# A nanobody against spermidine synthase, mutant by mutant

The starting design is a nanobody that lays CDR1, CDR2 and part of its framework against a helical stretch of spermidine synthase, while CDR3 reaches toward the target's C-terminal end. All structures and binding outcomes here are computed, not measured.

Target: MKAEIFESKFWISETNAAVLKSETEILLLKSGFQIVGFTEHYFQPQGFTCVWLLAESHCAIHTFPEKNKSYILLNSCNSEYNKLFQNYFQHSFICL

Starting nanobody: QVQLVESGGGLVQAGGSLRLSCAASGSISSIYYMGWYRQAPGKQRDFLAVIFDDGDEVYADSVKGRFTISRDNAKNTAYLQMNSLKVEDTAVYYCAAVLRRNLGAHYWGQGTQVTVSS

Numbering is sequential along each chain rather than by an antibody scheme. Residues belong to the binder unless marked as the target's.

F47, V50, F52 and V58 cover a hydrophobic patch around target I26, L27 and L29. D54 and D56 form salt bridges with target K30, Y33 and H106 hydrogen-bond to target E23, and the CDR3 backbone pairs with target H91 and S92. Each mutant is built on and compared with the reference, the best design so far.

## Along the target helix

F52L+H106M changes a CDR2 ring lying against target I26, L27 and K30, and a CDR3 histidine bonded to target E23. Predicted binding is far worse than the reference's. No reliable pose emerges; losing either the ring or the hydrogen bond could be responsible.

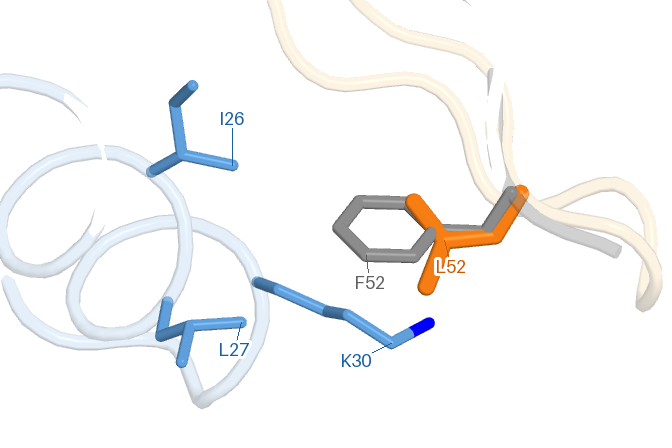
F52L overlaid on the earlier pose, with the old side chain gray, the new one orange, and target I26, L27 and K30 blue. Here and below, any dashes link polar atoms that lie close in one sampled model; the text counts only contacts that most of the models share.

V50I+R100L alters a CDR2 valine touching target I26 and a CDR3 arginine grazing target H91. Against the reference, this mutant ranks far lower for predicted binding. Its placement is uncertain, so crowding by the larger isoleucine is only a guess.

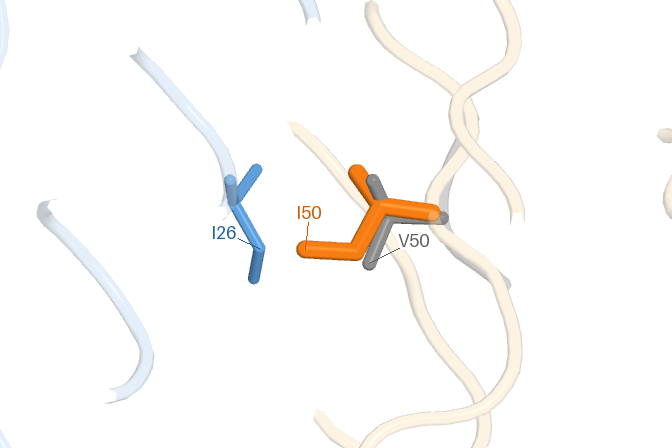
V50I overlaid on the earlier pose, beside target I26.

Consider F52Y+R101V, which adds a hydroxyl to the ring over the hydrophobic patch and replaces an arginine whose backbone bonds to target H91. Predicted affinity drops sharply, with no dependable pose. Burying a hydroxyl may be costly, or the branched valine may distort CDR3.

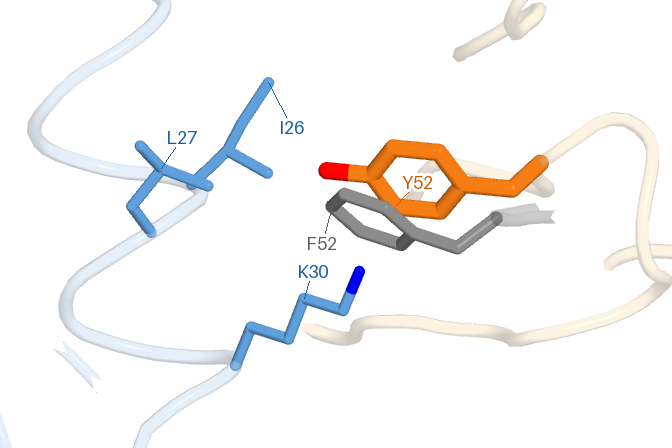
F52Y beside target I26, L27 and K30.

Y33L replaces the CDR1 tyrosine that bonds to target E23 and leans on target I26. In silico, it looks like a large downgrade. The model cannot place it convincingly, plausibly because leucine offers the glutamate no hydrogen bond.

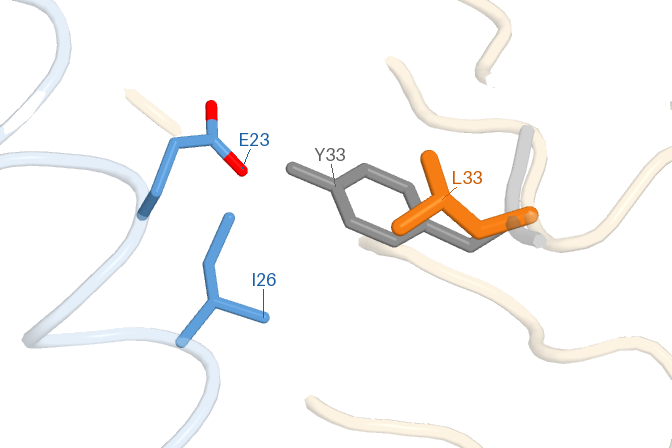
Y33L overlaid on the earlier pose, near target E23 and I26.

V50S+F52Q puts polar side chains at CDR2 positions that both cover target I26. The complex is predicted to be much looser. No clear pose forms, perhaps because serine and glutamine are poor partners for a greasy surface.

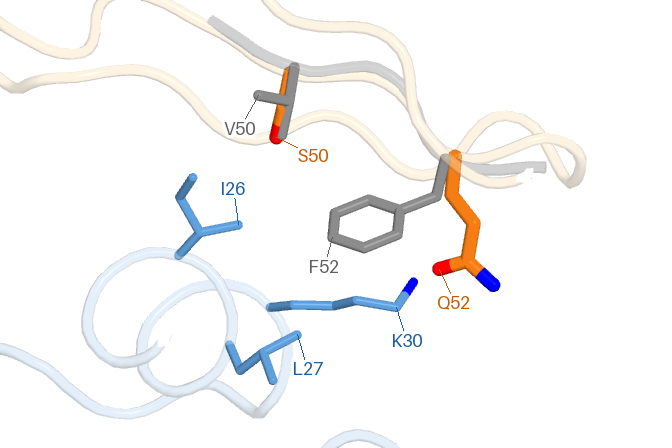
V50S+F52Q overlaid on the earlier pose, with target I26, L27 and K30.

## The CDR3 tip and the neighboring helix contacts

L103P changes a leucine that touches target E23, S92 and F93 and shares a backbone hydrogen bond with that serine. The modelled complex seems more tightly bound, and this becomes the reference. Proline, lacking an amide hydrogen, gives up the bond but keeps those neighbors and adds target V19. Its ring may hold the loop in a favorable shape.

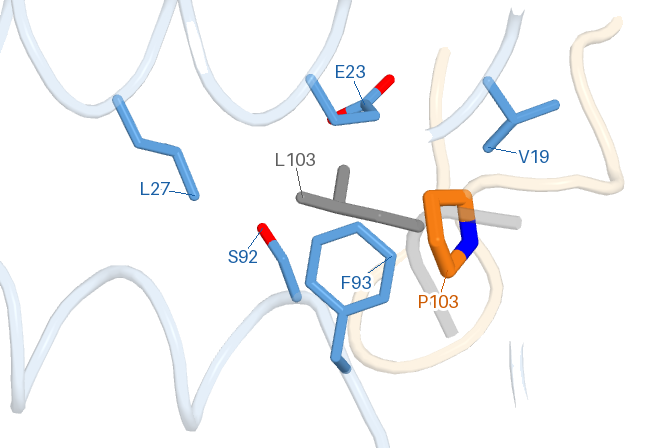
L103P among target V19, E23, L27, S92 and F93.

Y33Q+P103V replaces that proline along with the tyrosine against target E23 and I26. Computed binding is far worse than the reference's. Q33 still bonds to target E23 but loses the ring's packing; V103 restores the backbone bond but leaves target V19; F47 slips off target L29. Hydrogen bonds apparently cannot make up for lost packing or rigidity.

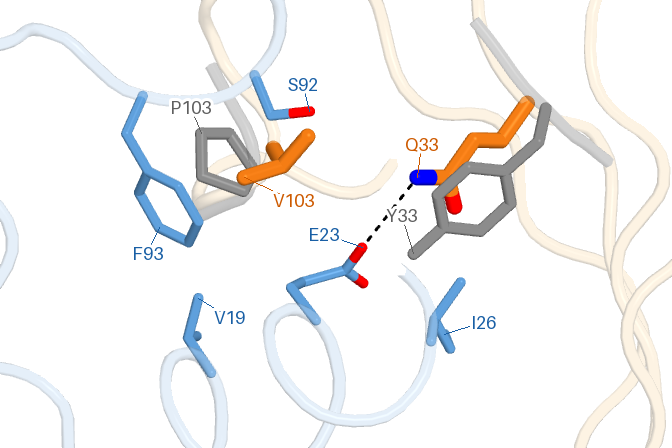
Y33Q+P103V with target V19, E23, I26, S92 and F93.

N102Y enlarges a CDR3 residue that only brushes target S92. It ranks about equally for predicted binding and is not kept. The tyrosine reaches target I94, a loop contact that seems to add little.

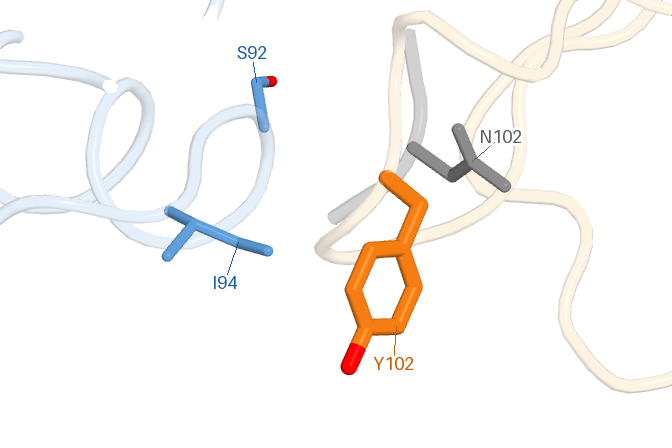
N102Y near target S92 and I94.

Take D56I+H106Q, at the aspartate paired with target K30 and the histidine bonded to target E23. Expected affinity is essentially unchanged, so the reference stays. I56 rests against target K30, Q106 skims target S22, R101 gains target I94, and F47 loses target L29. New packing may offset the lost polar bonds.

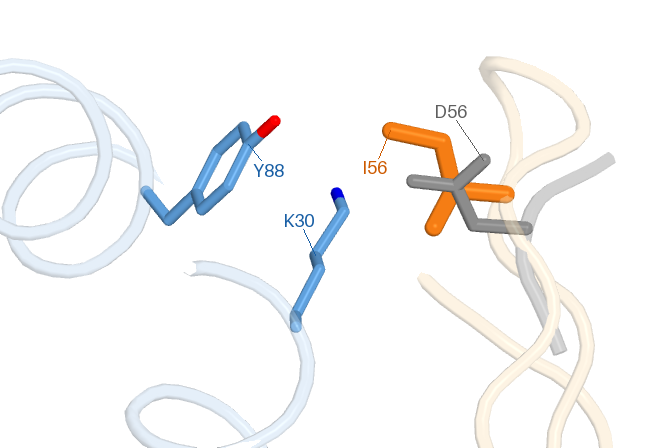
D56I near target K30 and Y88.

F52Q+P103S replaces the ring on the hydrophobic patch and the proline against target V19, E23, S92 and F93. Computationally, this is a major step down. No trustworthy pose results; reduced hydrophobic contact and a floppier loop are both possible causes.

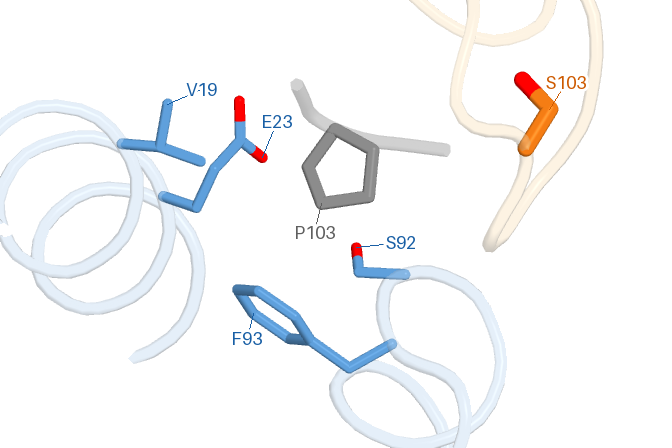
P103S overlaid on the earlier pose, with target V19, E23, S92 and F93.

## Around target E23 and the CDR3 flanks

V98L+H106R changes a valine at the fringe of target E23 and the histidine bonded to it. The complex is predicted to be tighter and becomes the reference. R106 forms a salt bridge with target E23, while L98 and the G104 backbone engage target S92. F47 trades target L29 for S22 and P103 gains target I94, but Y33 leaves target I26 and R101 loses its backbone bond. Charge pairing is a plausible reason, though neither mutation is tested alone.

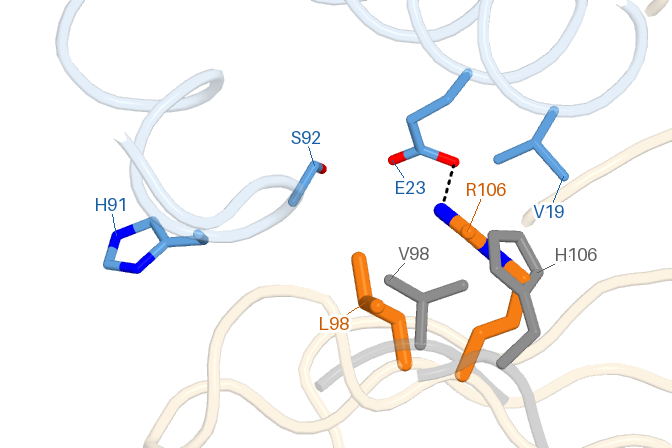
V98L+H106R with target V19, E23, H91 and S92, the old binder overlaid on the new pose.

Y33N shortens the tyrosine that still touches and hydrogen-bonds to target E23. The modelled complex seems much more loosely bound. Asparagine makes no lasting target contact, probably because it cannot reach.

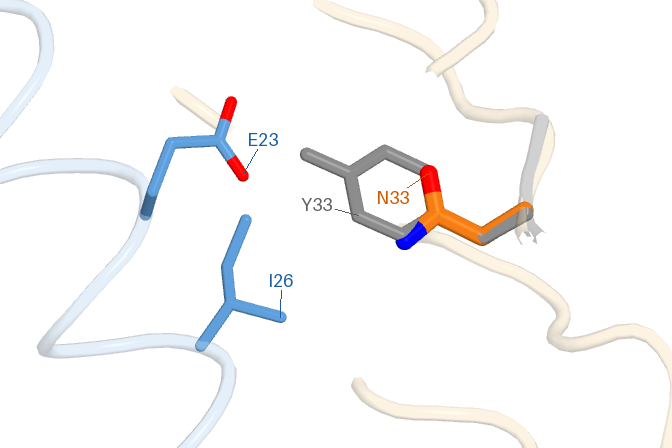
Y33N near target E23 and I26.

D54W+G104T replaces an aspartate paired with target K30 and the glycine whose backbone bonds to target S92. Predicted binding falls far below the reference's, and the pose is unresolved. The salt bridge may be missed, or the loop may need glycine's backbone freedom.

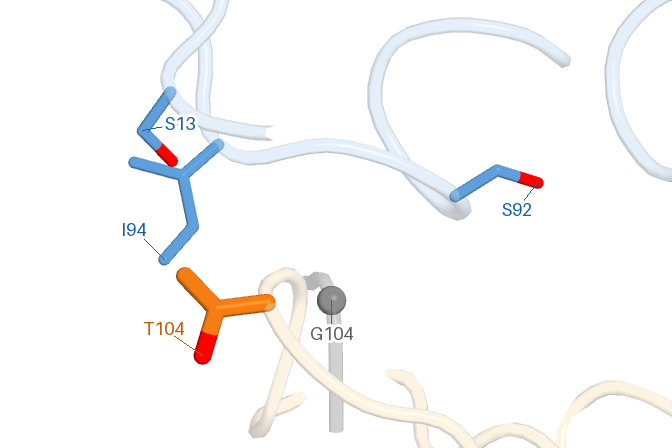
G104T overlaid on the earlier pose, near target S13, S92 and I94.

R101S+A105T alters CDR3 residues with no persistent target contact. The mutant ranks higher for predicted binding and becomes the reference. Neither new residue holds the target either, but framework Y37 now hydrogen-bonds to target E23, the F47 backbone to target S22, and the G104 backbone to target H91. Y33, F52 and L98 lose packing against target E23, L27 and S92, respectively. The effect seems indirect, perhaps a reseating of the binder.

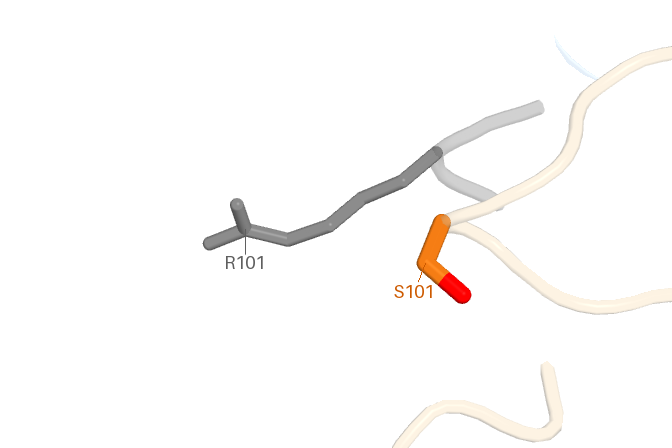
R101S, with no target residue close enough to draw.

## Aromatic positions and the contacts at target H91

Consider F52I+L98F, at the ring covering target I26 and K30 and a leucine lightly touching target H91 and S92. Predicted affinity is greatly lowered, with no settled pose. Isoleucine may not replace a flat ring, or F98 may crowd the loop.

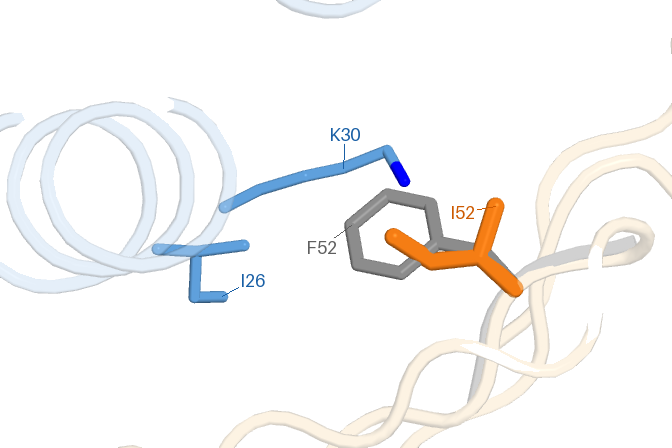
F52I overlaid on the earlier pose, beside target I26 and K30.

Y33N is now made in a reference where the tyrosine simply hydrogen-bonds to target E23. In silico, it looks like a wash and is not kept. N33 again has no stable contact, while D56 gains packing against target K30 and L98 against target S92. With Y37 also bonding to the glutamate, Y33 may have become dispensable.

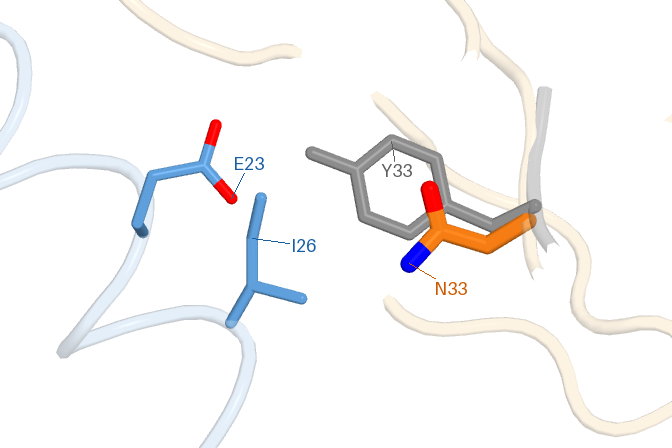
Y33N beside target E23 and I26.

Y32V+R106V replaces a CDR1 ring resting on target H91 and the arginine paired with target E23. The complex is expected to be far looser. It has no convincing pose, and valine's inability to supply either a ring or a charge may be why.

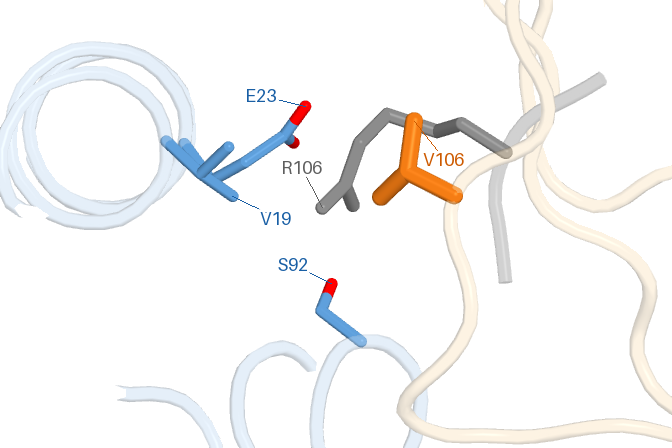
R106V near target V19, E23 and S92.

P103L restores leucine where proline now sits against target H91. The modelled complex seems more loosely bound. Leucine keeps that contact and L98 regains target S92, but G104 loses its backbone bond to target H91, again suggesting that proline shapes the loop.

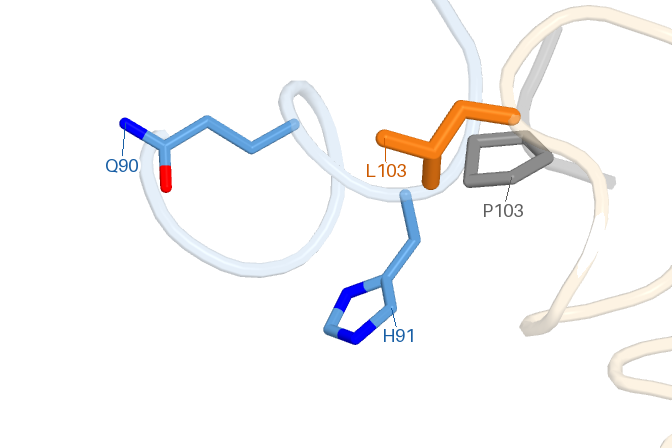
P103L beside target Q90 and H91.

## The whole interface

The best design carries V98L+R101S+L103P+A105T+H106R, all in CDR3, and is predicted to bind far better than the start, with a confidently modelled interface.

Final nanobody: QVQLVESGGGLVQAGGSLRLSCAASGSISSIYYMGWYRQAPGKQRDFLAVIFDDGDEVYADSVKGRFTISRDNAKNTAYLQMNSLKVEDTAVYYCAALLRSNPGTRYWGQGTQVTVSS

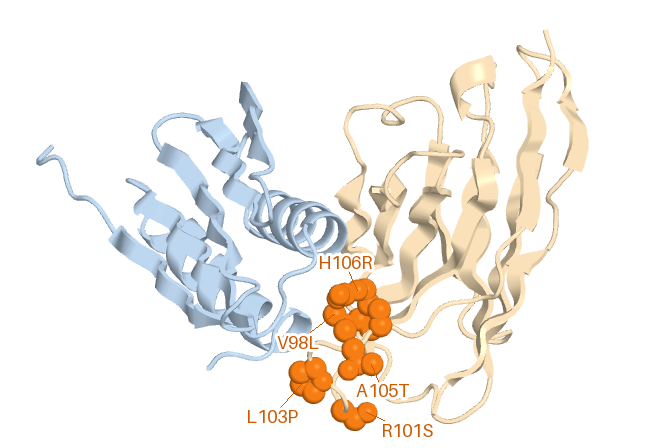
The final complex, with the target pale blue, the binder pale orange, and side chains that differ from the start as orange spheres.

The predictions favor hydrophobic cover around target I26 and L29 from F47, V50, F52 and V58, with acidic D54 and D56 beside target K30, although D56 appears replaceable. Target E23 is best served by a positive charge at 106 and tyrosine hydroxyls from Y33 or Y37. Framework Q44 adds hydrogen bonds to target K21 and Y42, though no mutant tests them.

Around target H91, the predictions favor Y32, R100 and a loop with proline at 103 and glycine at 104. They argue against reverting that proline or removing Y33 before Y37 engages. Replacing F52 also looks best avoided: every such mutant is predicted to bind far worse, although each carries a second mutation.